Interviewer: What surface does the binder cover?

Designer: A largely helical face and its neighboring loops on yeast Sister chromatid cohesion protein 1, with exposed phenylalanines among polar and charged residues. The binder is a nanobody. Every structure and binding effect described here is predicted by computation rather than measured.

Interviewer: The target sequence is: MASKAIVQMAKILRKELSEEKEVIFTDVLKSQANTEPENITKREASRGFFDILSLATEGCIGLSQTEAFGNIKIDAKPALFERFI

The starting nanobody, numbered sequentially rather than by an antibody scheme, is: QVQLQESGGGLVQAGGSLRLSCAASGSTSNIIVMGWYRQAPGKEREFVAGINSEGDTVYADSVKGRFTISRDNDTVYLQMNSLKPEDTAVYYCAAFVLGSGRSRNVMRYWGQGTQVTVSS

The two are predicted to dock like this:
């Protein structure tokens, strides 16, 4: 069962990944919070990242990070456009 | 600068149980998620379970109902019940740490891994 938060995250990602092959997690947070990254609280970032993990476990997105301190990148899988509508 | 130390792996017969532990040390105040991944021989590392700082949990479908992740401060546990041969893998603890800088990058740290072997 999908939470309202995961449904909202999926909606954001469908829009952004329809225009770009991949997106960066912090840019998604910026869109969700409608503010600059430094104004995003730890709680908001923690929630947002957890929703991203949840979508990844559902097979909706891929997550990649080339190095331990690099950007976390998100790419779409077909299920993103089929689930959590 | 987070260090992760796993323990609790071993050999168990199918249907048995194991409990994995992962202690985080170092600069732990900005850990936002801790979790477990696993990697079977010849396969890619896959997500198993995660827990955030508020106690919310997420599980891969293959382990729901059998595995339970929990947290006590900077130590996370994975209780693995009703183990199957398919659960055989090296289990890695992971910690996701929110950067304090302007970019708010998330940094990922891995433990060394602990072997879990389930025999039929």
């Amino acid at each position: 069962m999908a939470s309202k938060a995961i449904v909202q995250m999926a909606k954001i990602l469908r829009k952004e990944l329809s225009e770009e092959k991949e997106v960066i997690f912090t840019d998604v947070l910026k869109s969700q919070a409608n503010t600059e990254p430094e104004n995003i609280t730890k709680r908001e970032a923690s929630r947002g990242f957890f929703d991203i993990l949840s979508l990844a476990t559902e097979g909706c997105i891929g997550l990649s990070q080339t190095e331990a301190f690099g950007n976390i990148k998100i790419d779409a899988k077909p299920a993103l456009f089929e689930r959590f509508i | 600068q987070v260090q992760l130390q796993e323990s609790g792996g071993g050999l168990v017969q199918a249907g048995g149980s194991l409990r994995l532990s992962c202690a985080a040390s170092g600069s732990t105040s900005n850990i936002i998620v801790m979790g477990w991944y696993r990697q079977a021989p010849g396969k890619e590392r896959e997500f198993v379970a995660g827990i955030n700082s508020e106690g919310d949990t997420v599980y891969a479908d293959s382990v729901k109902g059998r595995f339970t992740i929990s947290r006590d401060n900077d130590t996370v546990y994975l209780q693995m019940n009703s183990l199957k041969p398919e659960d055989t893998a090296v289990y890695y603890c992971a910690a996701f740490v929110l950067g304090s800088g302007r970019s708010r990058n998330v940094m990922r740290y891995w433990g060394q891994g602990t072997q879990v072997t389930v025999s039929s």

What comes of changing the binder's Ile32 to Asn and Phe96 to Val?

Designer: Ile32 in CDR1 and Phe96 in CDR3 both rest against target Phe49, and Ile32 also meets Ser46. The variant is a far poorer predicted binder. It cannot be placed reliably, so lost hydrophobic cover over Phe49 is only a plausible explanation.

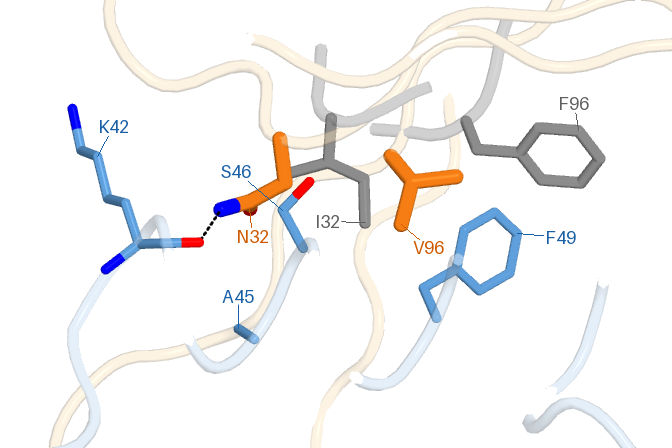
Ile32 to Asn and Phe96 to Val near target Ser46 and Phe49, with old side chains gray, new ones orange and target residues blue. Throughout, dashed lines are the polar contacts of just the one model drawn; the description keeps to bonds found in a majority of the models.

Interviewer: What about Asn52 to Tyr with Val58 to Tyr?

Designer: Both CDR2 residues touch target Phe50, and Val58 also reaches Ser54 and Thr57. Predicted binding is reduced. No dependable arrangement emerges, though two large rings may crowd this helix.

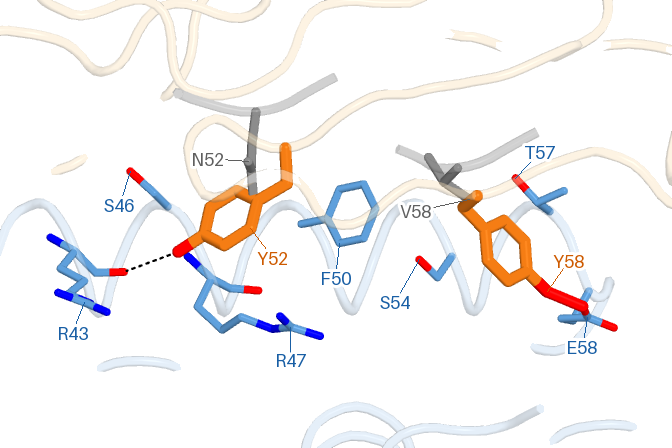
Asn52 to Tyr and Val58 to Tyr near target Phe50, Ser54 and Thr57.

Interviewer: And Asn52 to Ser with Glu54 to Asp?

Designer: Asn52 lies against target Phe50, while Glu54 forms a salt bridge with target Arg43. Predicted binding is essentially unchanged, so the start remains the running best. Serine keeps the Phe50 contact, but the shorter aspartate only grazes Arg43, suggesting that the bridge is dispensable.

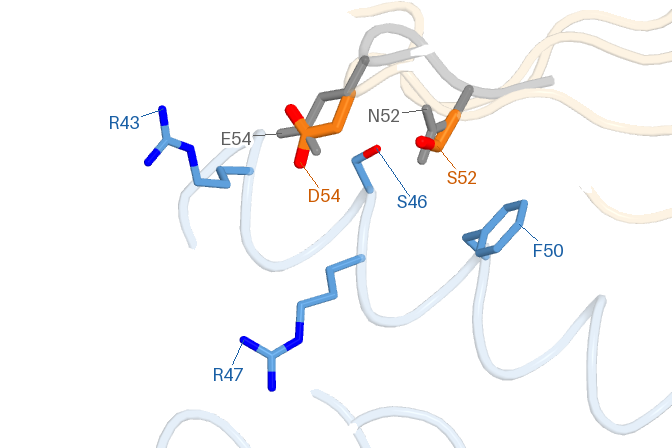
Asn52 to Ser and Glu54 to Asp near target Arg43 and Phe50.

Interviewer: How does Val58 to Leu with Arg104 to Lys fare?

Designer: Val58 meets target Phe50, Ser54 and Thr57. Arg104, in CDR3, touches target Pro37 and hydrogen-bonds to the Ile40 backbone. Predicted affinity increases, and both edits enter the running best. Leu58 contacts Phe50, Leu53 and Ser54, Lys104 lies against Pro37 and Glu38, and binder Val33 gains Phe50. Leucine's longer reach may fill the hydrophobic patch better, but either edit could be responsible.

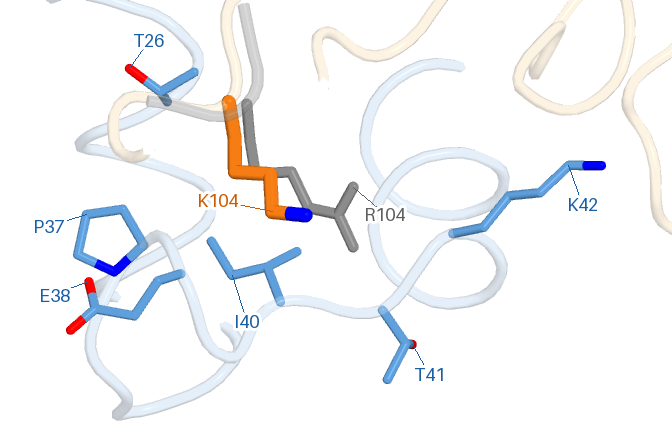
Arg104 to Lys near target Pro37, Glu38 and Ile40.

Interviewer: What happens with Leu58 to Ile and Arg108 to Asn?

Designer: Leu58 covers target Phe50, Leu53 and Ser54, while Arg108 in CDR3 hydrogen-bonds to target Gln65 and, backbone to backbone, Ala68. This variant ranks lower. Ile58 trades Leu53 for Thr57, Asn108 keeps only a bond to Gln65, and binder Ile32 leaves target Phe49. Loosening at either site could contribute.

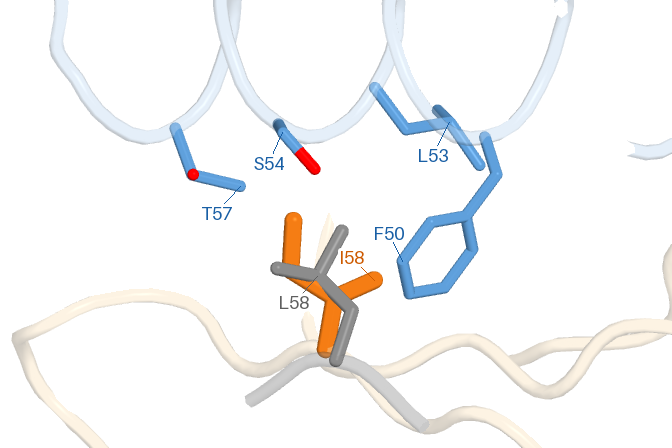
Leu58 to Ile near target Phe50, Leu53 and Thr57.

Interviewer: And Leu58 to Phe with Tyr109 to Thr?

Designer: Leu58 sits on that same patch, and Tyr109 in CDR3 leans on target Phe69. The variant is predicted to bind worse. Phe58 reaches Phe50, Leu53 and Thr57, but Thr109 has no lasting contact, and CDR1 contacts rearrange. Losing the aromatic partner for Phe69 may outweigh gains such as a salt bridge from binder Lys64 to target Glu58.

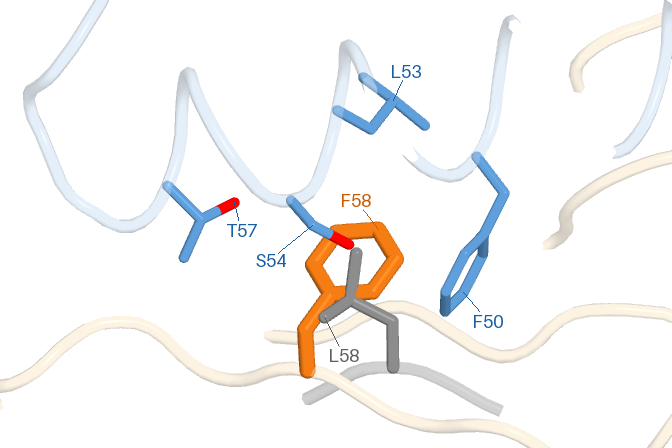
Leu58 to Phe near target Phe50, Leu53 and Thr57.

Interviewer: What about Val33 to Leu with Met107 to Phe?

Designer: Val33 in CDR1 touches target Phe49 and Phe50, and Met107 in CDR3 touches target Phe69. This is a better predicted binder and becomes the running best. Leu33 spans Phe49 and Leu53, while Phe107 stays on Phe69. The binder's framework Phe47 also gains Leu53, and its Asn105 bonds to the Phe69 backbone. Fuller hydrophobic packing is a likely reason, though this variant cannot separate the edits.

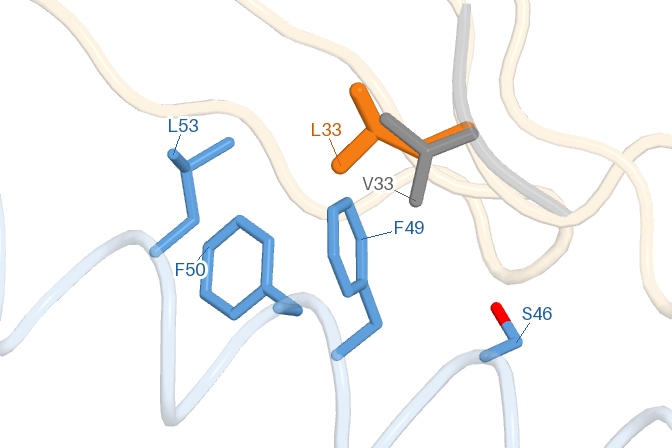
Val33 to Leu near target Phe49, Phe50 and Leu53.

Interviewer: How does Leu58 to Arg with Phe107 to Met compare?

Designer: Leu58 now touches target Phe50, Leu53, Ser54 and Thr57, and Phe107 meets Phe69. Predicted affinity decreases. Arg58 gains a salt bridge with target Glu58 but gives up Leu53, while Met107 retains Phe69. The charge pair may not repay the lost nonpolar contact.

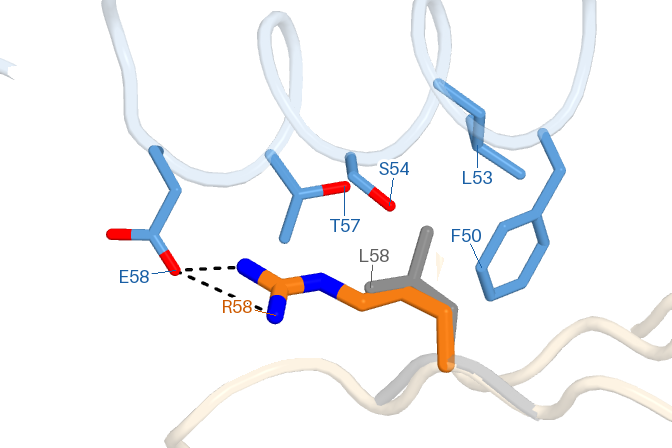
Leu58 to Arg near target Leu53, Thr57 and Glu58.

Interviewer: And Leu58 to Pro?

Designer: The leucine spans those four helix residues. With proline, the variant ranks far lower. Pro58 reaches only target Phe50, which binder Asn52 no longer touches. Proline is short and lacks a backbone amide hydrogen, so it probably both uncovers the patch and distorts CDR2.

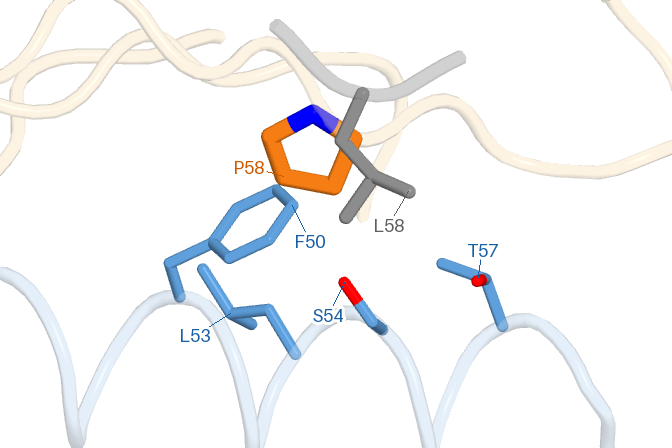
Leu58 to Pro near target Phe50, Leu53 and Ser54.

Interviewer: What follows from Ile32 to Gln with Leu58 to Ile?

Designer: Ile32 nestles against target Ala45, Ser46 and Phe49, its backbone bonding to Ser46, and Leu58 occupies its usual patch. Predicted binding is sharply reduced. Gln32 keeps only Ala45, Ile58 loses Ser54, and binder Asn52 and Ser53 lose contacts too. Both variants with a polar residue at 32 fall steeply, hinting that it needs a hydrophobic one, although each carries a second edit.

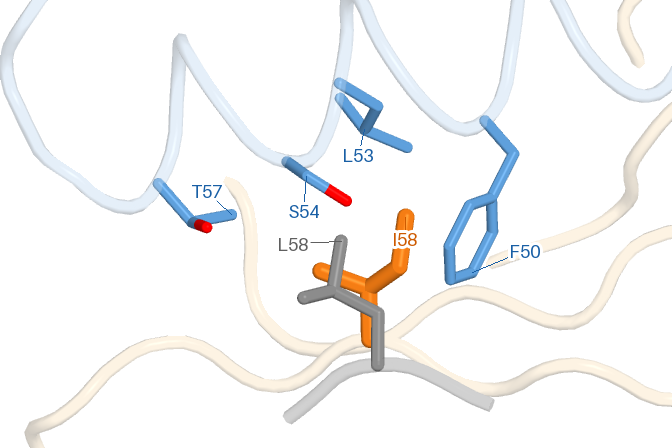
Leu58 to Ile near target Phe50, Leu53 and Ser54.

Interviewer: What about Leu58 to Asn?

Designer: Leucine offers a nonpolar surface to target Phe50, Leu53, Ser54 and Thr57. The variant is a poorer predicted binder. Asn58 hydrogen-bonds to Ser54 and Thr57 but loses Leu53. Those hydroxyls can already bond to water, so the new bonds probably earn little.

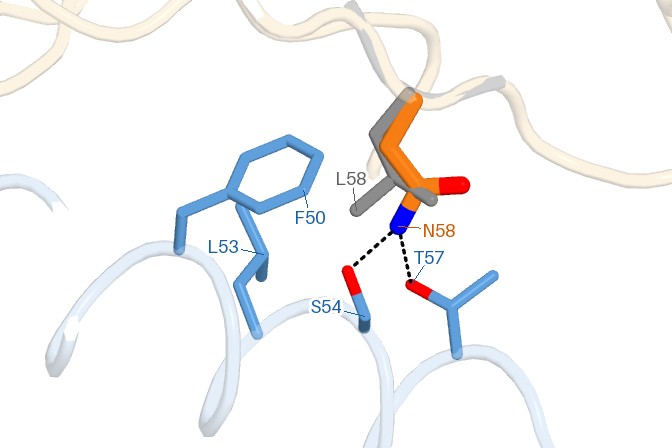
Leu58 to Asn near target Leu53, Ser54 and Thr57.

Interviewer: And Phe96 to Leu with Arg108 to Tyr?

Designer: Phe96 touches target Phe49, and Arg108 holds target Gln65 and Ala68. The pair ranks lower. Leu96 stays on Phe49, while Tyr108 turns to Phe49 and Ile72, abandoning the loop hydrogen bonds. Binder Ile32 loses Phe49 and Leu33 loses Leu53, so the new packing may come at the expense of the old.

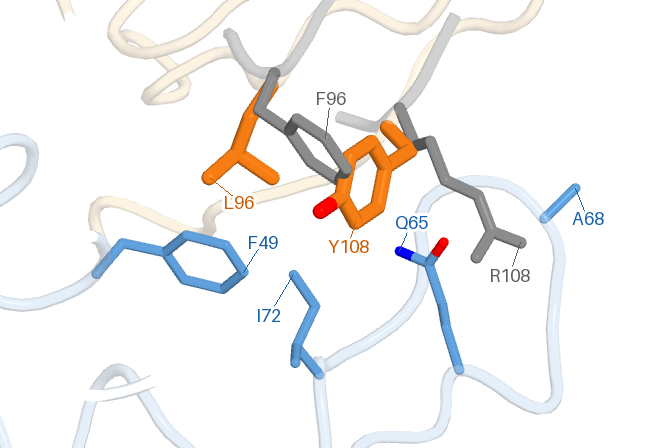
Phe96 to Leu and Arg108 to Tyr near target Phe49, Gln65, Ala68 and Ile72.

Interviewer: What does Leu58 to Arg do alone?

Designer: It replaces the leucine lying across target Phe50, Leu53, Ser54 and Thr57, and predicted affinity decreases. The salt bridge to target Glu58 appears again, and Leu53 is again lost. Arginine is thus unfavorable by itself, and shares that loss with proline and asparagine, which suggests a common cause.

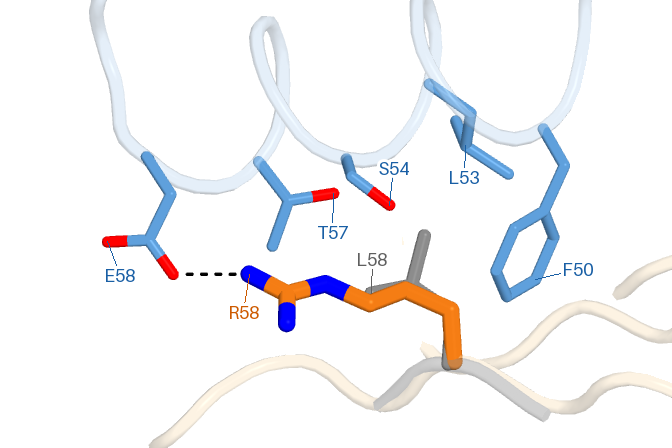
Leu58 to Arg near target Phe50, Leu53 and Glu58.

Interviewer: How about Leu98 to Gln with Val106 to Asn?

Designer: In CDR3, Leu98 touches target Ala45, while Val106 sits against target Phe25 and Ile72 and bonds through its backbone to Gln65. The variant is predicted to bind far worse. Gln98 keeps Ala45 and bonds to the target's Ile40 backbone, whereas Asn106 swaps all of valine's contacts for a bond to target Thr26. Uncovering Phe25 and Ile72 is a plausible cause, though neither edit is isolated.

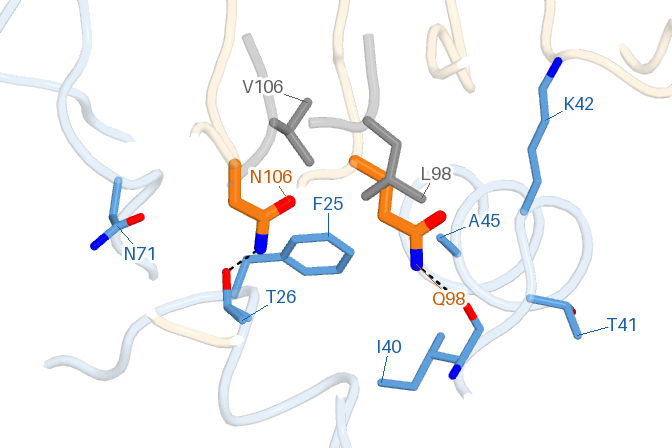
Leu98 to Gln and Val106 to Asn near target Phe25, Thr26, Ile40 and Ala45.

Interviewer: What does Phe107 to Met do alone?

Designer: Phe107 rests on target Phe69. Predicted binding is improved, so the original methionine rejoins the running best. It also touches Phe69, and the contacts do not explain the gain. The result does imply that the earlier paired improvement comes from Val33 to Leu.

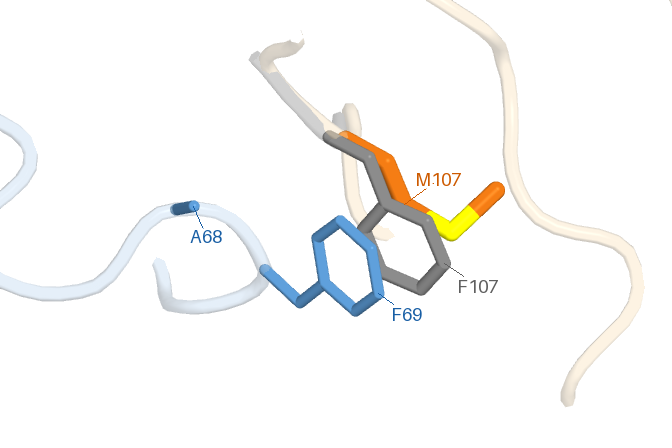
Phe107 to Met near target Ala68 and Phe69.

Interviewer: And Phe96 to Ile?

Designer: Phe96 sets its ring against target Phe49. The variant ranks lower. Ile96 still touches Phe49, but binder Asn105, Val106 and Arg108 lose hydrogen bonds to the target loop. The ring may support the shape of CDR3, which would also fit the valine and leucine variants.

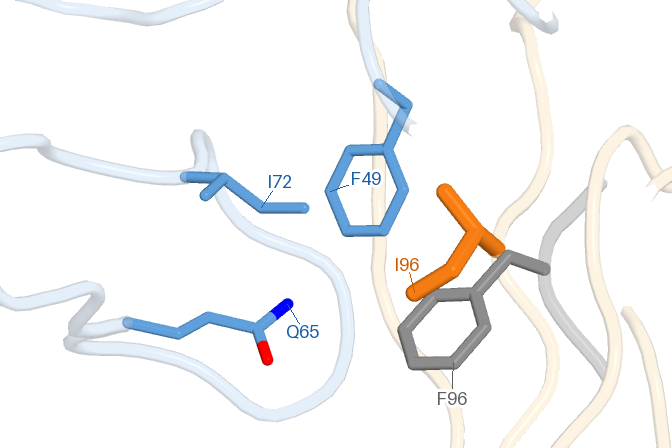
Phe96 to Ile near target Phe49, Gln65 and Ile72.

Interviewer: Which design is best overall?

Designer: The one carrying Val33 to Leu, Val58 to Leu and Arg104 to Lys. It is a far better predicted binder than the start, with moderate confidence in the modelled interface. Its sequence is: QVQLQESGGGLVQAGGSLRLSCAASGSTSNIILMGWYRQAPGKEREFVAGINSEGDTLYADSVKGRFTISRDNDTVYLQMNSLKPEDTAVYYCAAFVLGSGRSKNVMRYWGQGTQVTVSS

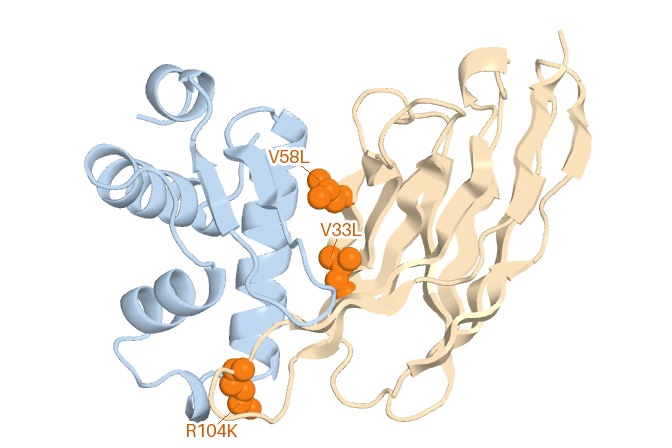
The final complex, with the target pale blue, the binder pale orange and side chains that differ from the start as orange spheres.

Interviewer: What does this target want from a binder?

Designer: The predictions favor hydrophobic cover over target Phe49, Phe50 and Leu53, supplied by binder Ile32, Leu33, Leu58 and an aromatic Phe96. The evidence is clearest at 33, 58 and 96. Against target Phe69, they prefer methionine to phenylalanine at binder position 107.

Paired edits also suggest keeping binder Val106 against target Phe25 and Ile72, binder Tyr109 against Phe69, and binder Arg108 bonded to Gln65 and Ala68. Binder positions 52, 54 and 104 appear to tolerate conservative changes.

The predictions disfavor proline at 58, smaller aliphatic residues at 96, and polar replacements on the hydrophobic patches, even when these add a hydrogen bond or salt bridge.